User: The target is 5-hydroxyisourate hydrolase. Where does this 70-residue minibinder sit on it?

Target: MGRLTTHVLDTANGCPAAGMQLRLYRHAEALELLISTETNADGRVDQLLLSDDTFVAGRYQLHFDVAAYFRARGHALAEPAFLDVVTLAFGLADEPHYHVPLLVSPWSYSTYRGS

Starting binder: GSFEELITIEEIQPDGELVAYTVYRLREGENTWSYRVTTSRGDEVTFTSDEELEPVDALEEFFRLLKARQ

The predicted pose of the binder on its target:
Amino acid sequence: MGRLTTHVLDTANGCPAAGMQLRLYRHAEALELLISTETNADGRVDQLLLSDDTFVAGRYQLHFDVAAYFRARGHALAEPAFLDVVTLAFGLADEPHYHVPLLVSPWSYSTYRGS
Amino acid sequence: GSFEELITIEEIQPDGELVAYTVYRLREGENTWSYRVTTSRGDEVTFTSDEELEPVDALEEFFRLLKARQ
């Protein structure tokens, strides 16, 4: 039993990162795509990335299309962009809720494990 | 009680300046919390919430409140 959620904050513009494309993969022998979605107006996703019914402990990756998001906002980025697709690799074990946010600008990002 | 530091996020600007954002929390009562967000540039906003926020939520509110001052 468990839940996985995310929240993307655009620290360059000081706002939720609305409309950023992201993908959740299970990392077994290879990467298995579980969900392809985008953030809503609040910088969250409308449904849980993993819910109690779909939660399986294991290794995972979240891929965030950061460069595409900032270009859509009008930022002039280098080609290729410094941060292109930001990848977070993490483990899910026996906690009831894993919150994995992304705080991101064109130049840097941070994440932490929330709950 | 006193404010507890939850997280510090640092962003390096193109000119090399480091800007840090620190999120603090104080539990005011059973269902009331105060959040304070400060920056290395001297910004500070304190606000209350009737729910416990994740640090990212508090930082988001900080940006919203700062923009409202303009």
């Amino acid at each position: 039993m468990g839940r996985l959620t995310t929240h993307v904050l655009d620290t360059a513009n000081g706002c939720p990162a609305a409309g950023m494309q992201l993908r959740l993969y299970r990392h077994a022998e290879a990467l298995e795509l579980l969900i392809s979605t985008e953030t809503n107006a609040d910088g969250r996703v409308d449904q849980l990335l993993l819910s109690d019914d779909t939660f399986v402990a294991g290794r995972y990756q979240l891929h965030f299309d950061v460069a595409a998001y900032f270009r859509a906002r009008g930022h002039a980025l280098a080609e290729p962009a410094f941060l292109d697709v930001v990848t977070l690799a993490f483990g899910l074990a026996d906690e009831p809720h894993y919150h994995v946010p992304l705080l991101v600008s064109p130049w840097s990002y941070s994440t932490y494990r929330g709950s | 009680g006193s404010f507890e530091e939850l997280i510090t996020i640092e962003e390096i600007q193109p000119d090399g300046e480091l800007v840090a954002y620190t999120v603090y929390r104080l539990r005011e009562g059973e269902n009331t919390w105060s959040y304070r967000v400060t920056t290395s540039r001297g910004d500070e906003v304190t606000f209350t919430s009737d729910e416990e926020l994740e640090p990212v939520d508090a930082l988001e509110e900080f940006f919203r409140l700062l923009k409202a001052r303009q």

Expert: It covers several strands and their adjoining loops. The binder's first helix lies over target H7, L9 and L103, while its first strand runs past target S110 and Y112. All structures and outcomes here are computed, with no experimental measurement behind them.

User: What does I9->N do in the binder's first strand?

Expert: Predicted affinity is lower. Isoleucine rests against target L103 and S110; asparagine still meets that leucine and hydrogen-bonds to the serine. The bond probably does not repay the loss of nonpolar surface.

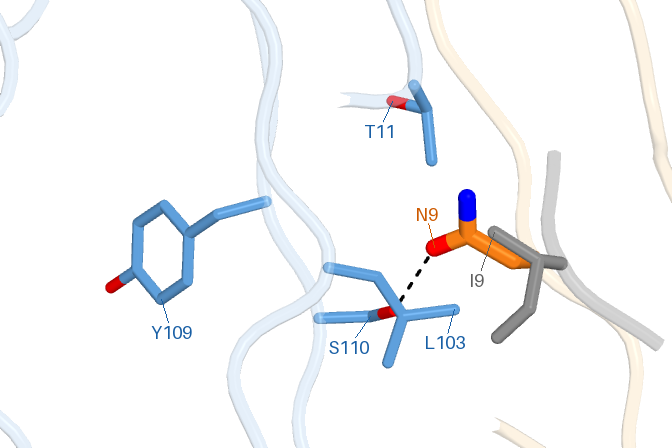
I9->N near target L103 and S110, with the old side chain gray, the new one orange and target residues blue. Here and below, any dashes link polar atoms that lie close in one sampled model; the text follows the consensus of the predictions, so the two can differ.

User: And E11->Q, on the same strand?

Expert: Predicted binding is much stronger, and this mutant becomes the incumbent, the design that substitutions build on. Glutamate only grazes the target, whereas glutamine hydrogen-bonds to target T11, S110 and the S105 backbone. Binder I12 also gains backbone bonds to target S105 and S108. An amide can donate hydrogen bonds as well as accept them, which may seat the strand.

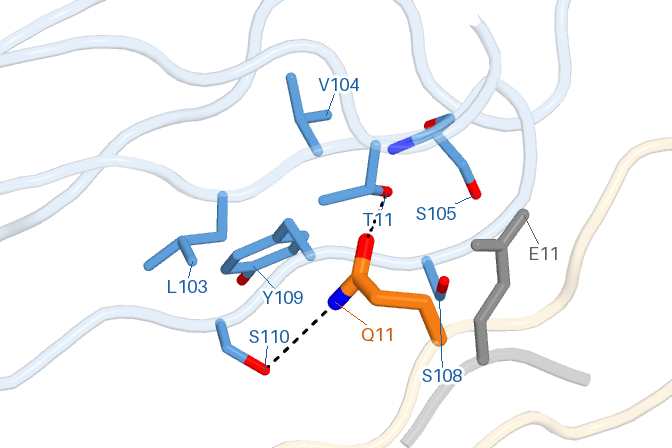
E11->Q with target T11, S105 and S110.

User: What about Q11->K?

Expert: It comes out far behind in the prediction. Lysine bonds only to the backbone of target T11, and binder I12 loses its backbone bonds. A neutral amide apparently fits better than either charge.

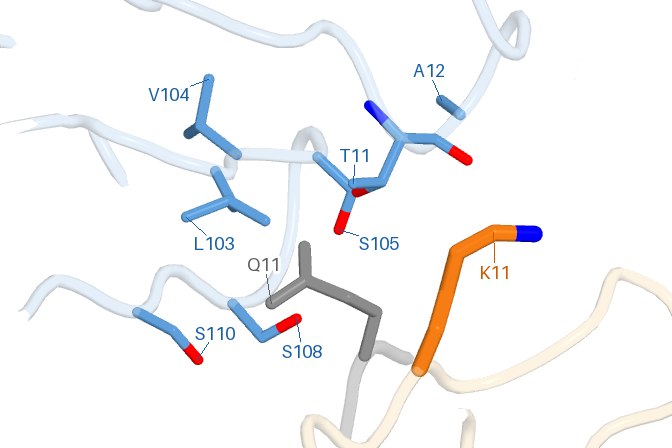
Q11->K with target T11, S105 and S110.

User: How does I9->F + I12->Q + Q13->T fare?

Expert: Predicted binding is weaker. Along the strand, phenylalanine keeps target L103 but loses S110, position 12 retains its backbone bonds, and threonine drops the bond to target T11's backbone. No single substitution can be blamed.

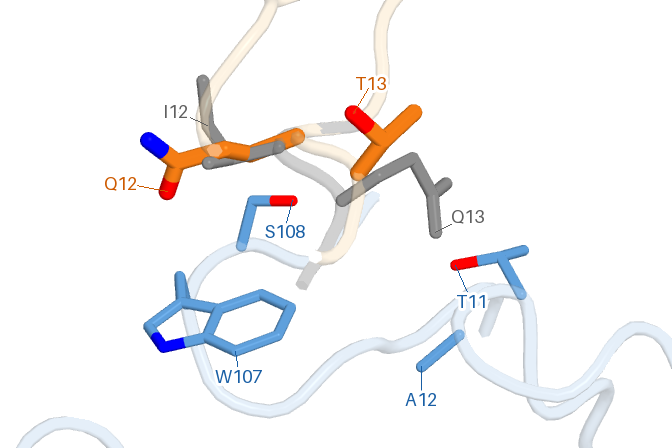
I12->Q + Q13->T with target T11, W107 and S108.

User: And P14->F, in the following loop?

Expert: It is predicted to be strongly deleterious. Proline touches target A12, and phenylalanine adds T11, but binder I7, I9 and Q11 each lose an interaction while E10 gains some. The bulky ring may shift the strand.

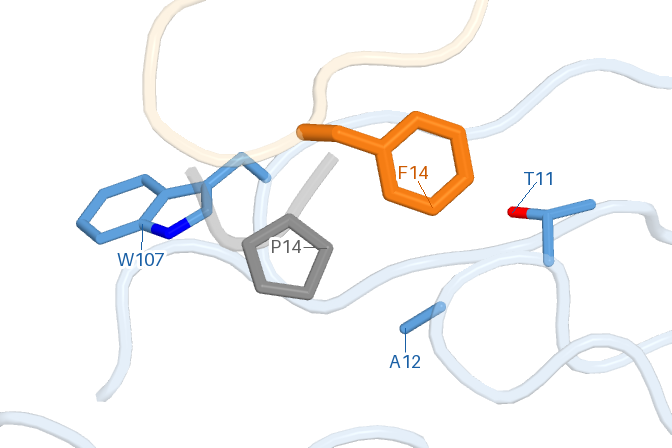
P14->F with target T11, A12 and W107.

User: What happens with V56->L in the first helix?

Expert: Predicted affinity drops. Valine nestles among target H7, L9, P101 and L103. Leucine keeps the backbone bond to target Y112 but loses P101, suggesting that this hollow suits the shorter side chain.

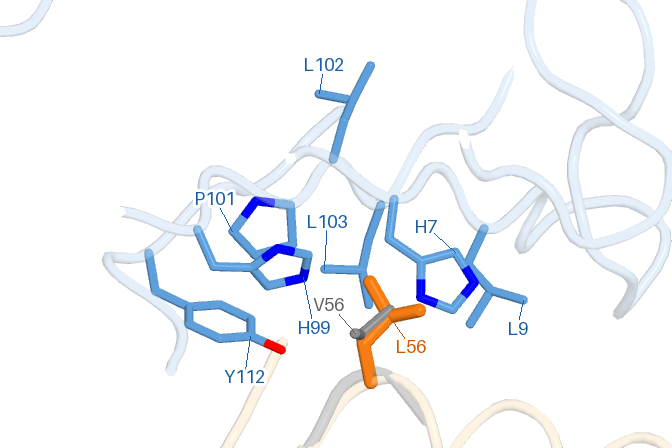
V56->L with target H7, L9, P101 and L103.

User: And E54->D, just before that helix?

Expert: This mutant comes out ahead in the prediction and is the new incumbent. Aspartate keeps the bond to target S115's backbone and trades contact with target H99 for a hydrogen bond to Y112. The shorter reach seems to place the carboxylate better.

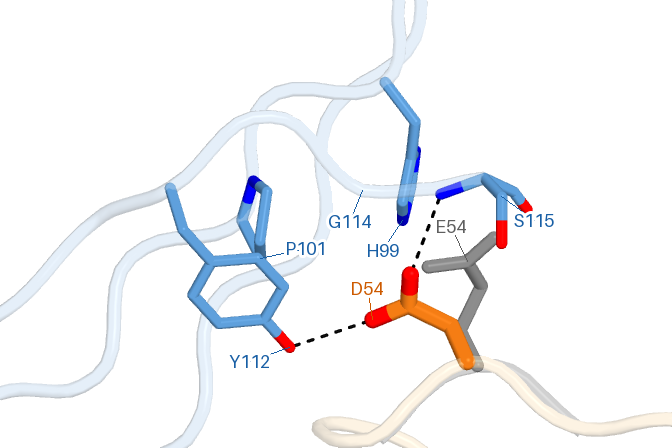
E54->D with target H99, Y112 and S115.

User: What about D57->E in the helix?

Expert: It is predicted to be neutral, so the incumbent stays. Glutamate loses the hydrogen bond to target H7, but keeps the salt bridge with target R44 and lies against that arginine, perhaps an even trade.

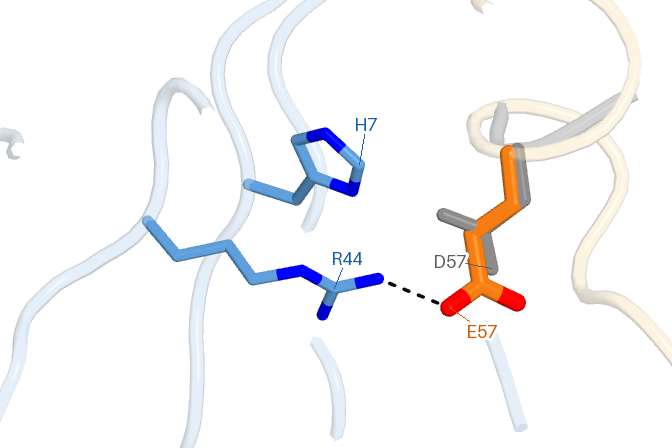
D57->E with target H7 and R44.

User: And E60->W, a turn further along?

Expert: Predicted binding weakens. Tryptophan contacts target H7, L9, P16 and D42 but lacks glutamate's hydrogen bond to the histidine, and binder Q11 loses bonds to the target backbone. Extra bulk apparently cannot replace those polar links.

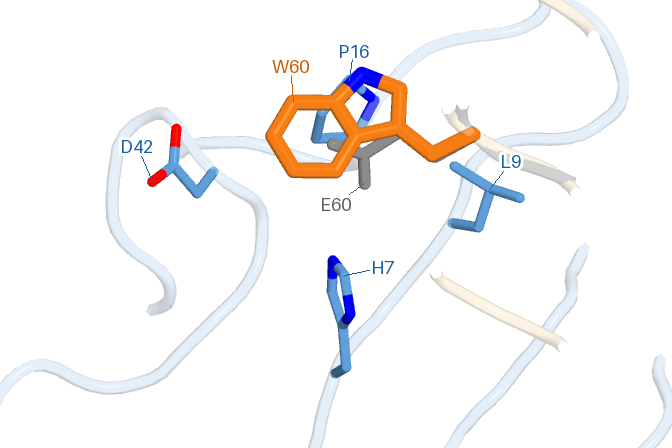
E60->W with target H7, L9, P16 and D42.

User: What does I9->K + D57->Q + F63->L do?

Expert: Predicted affinity is much lower. Lysine bonds to target T111's backbone but brings charge beside L103, glutamine forfeits the salt bridge to target R44, and leucine no longer reaches target T11. Any of these could contribute.

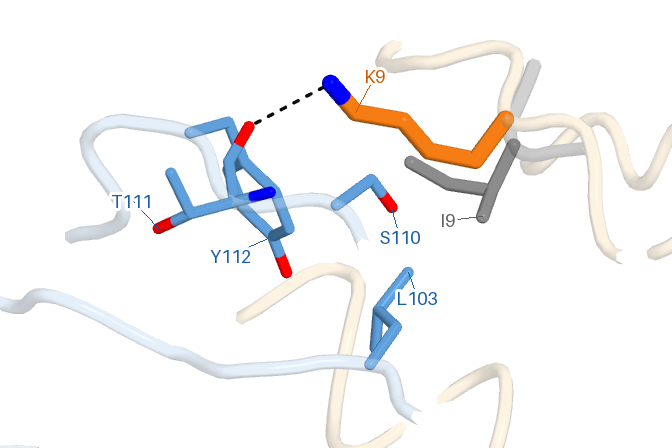
I9->K with target L103, T111 and Y112.

User: And Q13->E + D50->S + D54->E?

Expert: The combination falls far behind in the prediction. Position 13 loses its hydrogen bonds to target T11, and position 54 its bond to target Y112. Binder loop position 50 has no lasting target contact either way, so contacts cannot reveal its role.

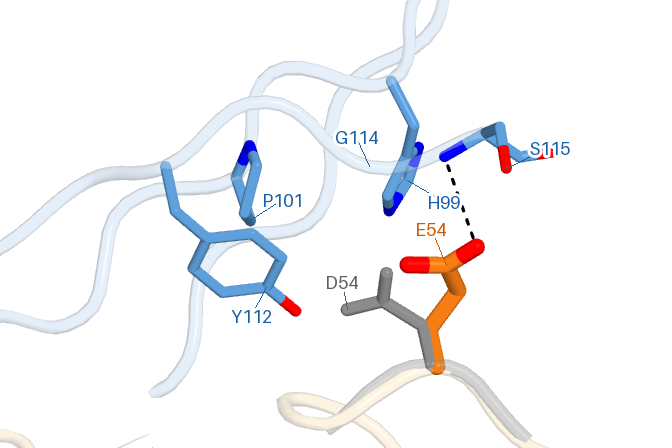
D54->E with target H99, Y112 and S115.

User: How about Q13->M?

Expert: Predicted binding is weaker. Glutamine bonds to both side chain and backbone of target T11, whereas methionine merely brushes that loop. The polar tip seems to matter.

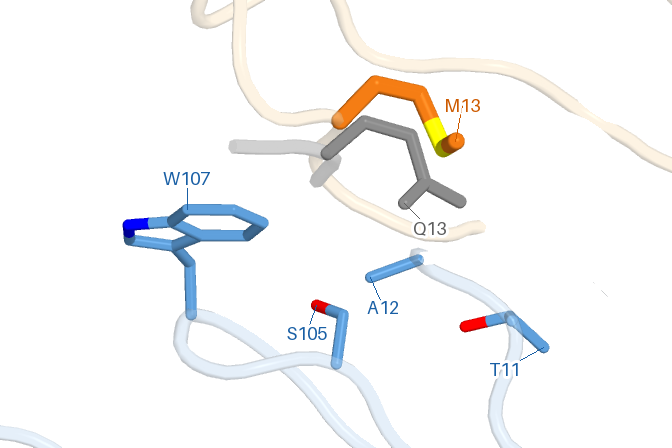
Q13->M with target T11, A12 and W107.

User: And E10->Q in the first strand?

Expert: It is predicted to be deleterious. Both residues only skim target S110. Binder Q11 loses a bond to target V104's backbone, but the contacts offer no clear explanation.

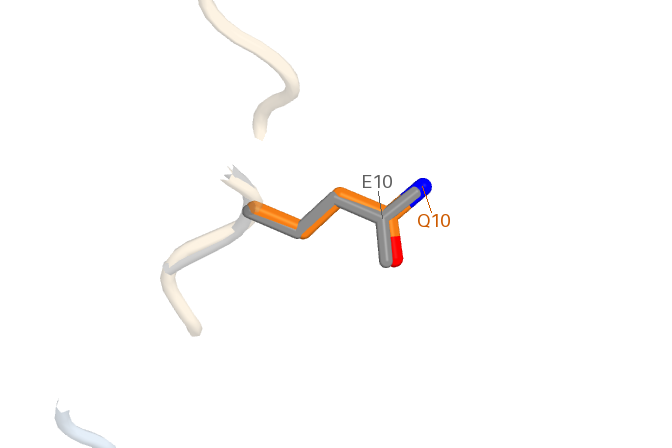
E10->Q, with no target residue near enough to draw.

User: What about D57->E + A58->V + L59->I in the helix?

Expert: Predicted affinity is higher, and all three enter the incumbent. Isoleucine settles against target L9, which leucine scarcely reaches. Glutamate keeps the bridge to target R44 without the H7 bond, and position 58 stays out of steady contact. Since D57->E alone is neutral in the prediction, the other two may supply the gain, though neither is isolated.

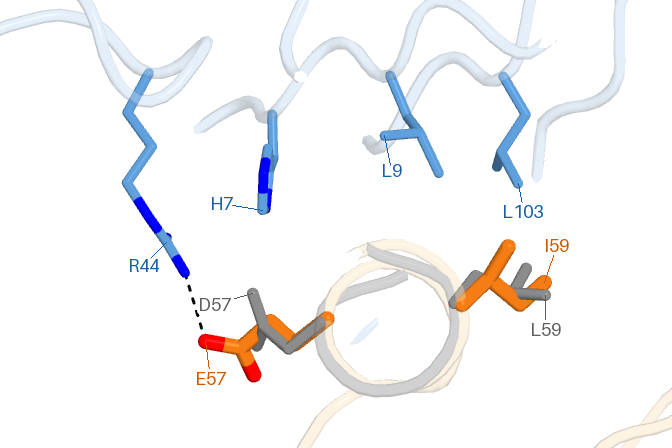
D57->E + L59->I with target H7, L9 and R44.

User: And Q11->T + I12->L + F63->L?

Expert: Predicted binding is far weaker. Threonine bonds to target T11 and S108 but seems too short to reach the backbone of target L103, V104 and S105. Position 12 keeps its backbone bonds, while position 63 loses target L9 and T11. Their effects cannot be separated.

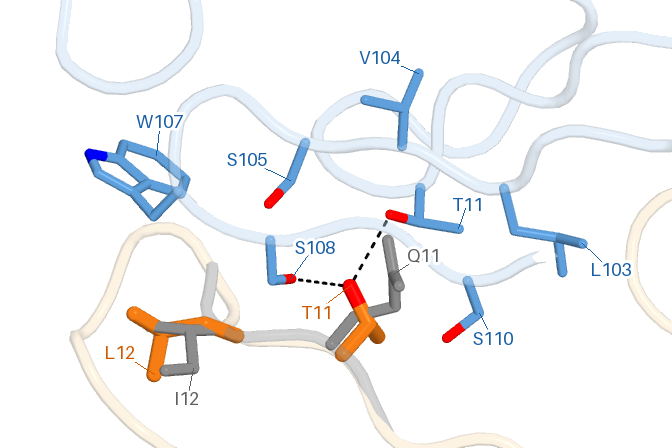
Q11->T + I12->L with target T11, S105, W107 and S108.

User: What does I9->H do?

Expert: It comes out behind in the prediction. Histidine keeps contact with target L103 and Y112 and hydrogen-bonds to S110. As with asparagine, a polar group seems a poor exchange for isoleucine's fit.

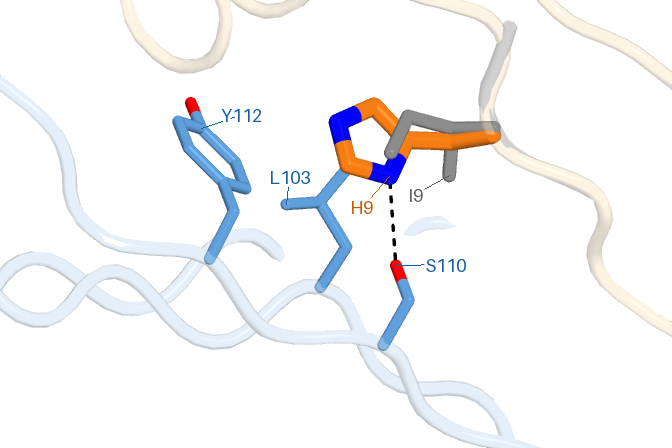
I9->H with target L103, S110 and Y112.

User: And D54->N?

Expert: Predicted affinity is lower. Asparagine still touches target H99 but loses the bonds to target Y112 and S115. With size nearly unchanged, the carboxylate is probably what counts.

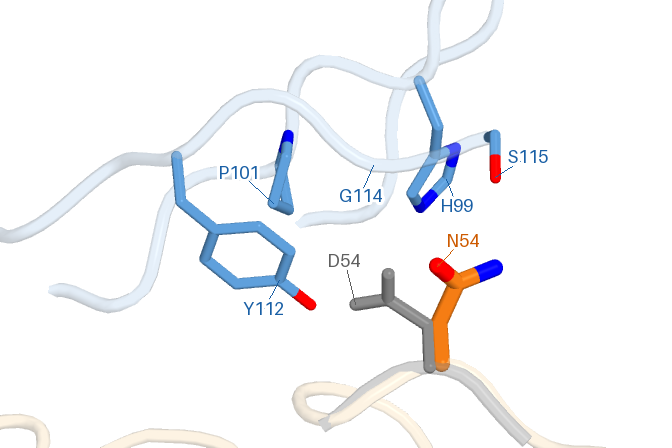
D54->N with target H99, Y112 and S115.

User: How does I7->V fare in the first strand?

Expert: The substitution is predicted to be deleterious. Isoleucine leans on target Y112, while valine, one carbon smaller, holds no persistent target contact and presumably falls short.

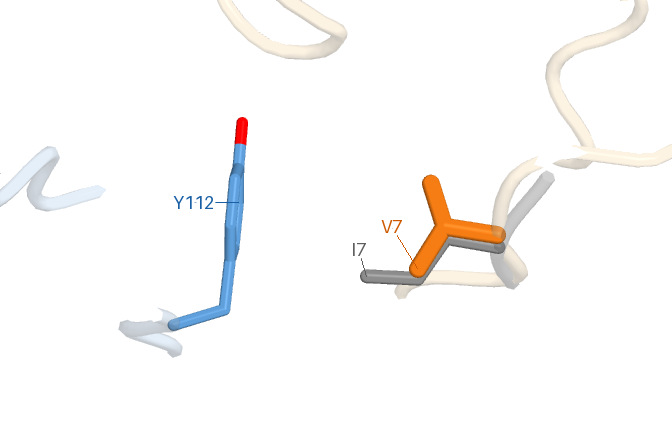
I7->V with target Y112.

User: Which design leads overall?

Expert: The incumbent with E11->Q + E54->D + D57->E + A58->V + L59->I. Its predicted binding is much stronger than the starting binder's, and its interface is modelled with confidence.

Final binder: GSFEELITIEQIQPDGELVAYTVYRLREGENTWSYRVTTSRGDEVTFTSDEELDPVEVIEEFFRLLKARQ

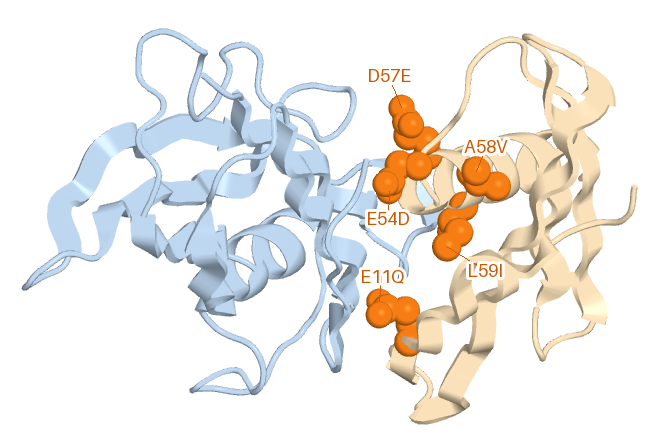
The final complex, with the target pale blue, the binder pale orange and side chains that differ from the start as orange spheres.

User: What does this target want from a binder?

Expert: On the binder's strand, the predictions favor glutamine at 11, bonding to target T11 and the backbone from L103 to S105, and another glutamine at 13 facing target T11. Isoleucines at 7 and 9 cover target Y112 and L103, the backbone at 12 bonds to target S105 and S108, and proline suits 14.

Around the helix, they favor aspartate at 54 for target Y112 and S115, a compact valine at 56, an acid at 57 for target R44, and glutamate at 60 for target H7. Binder I59 and F63 cover target L9, although their evidence comes only from combined substitutions.

They disfavor charge at 11, polar replacements at 9, shortening at 7, loss of the acid at 54, and extra bulk at 14, 56 or 60.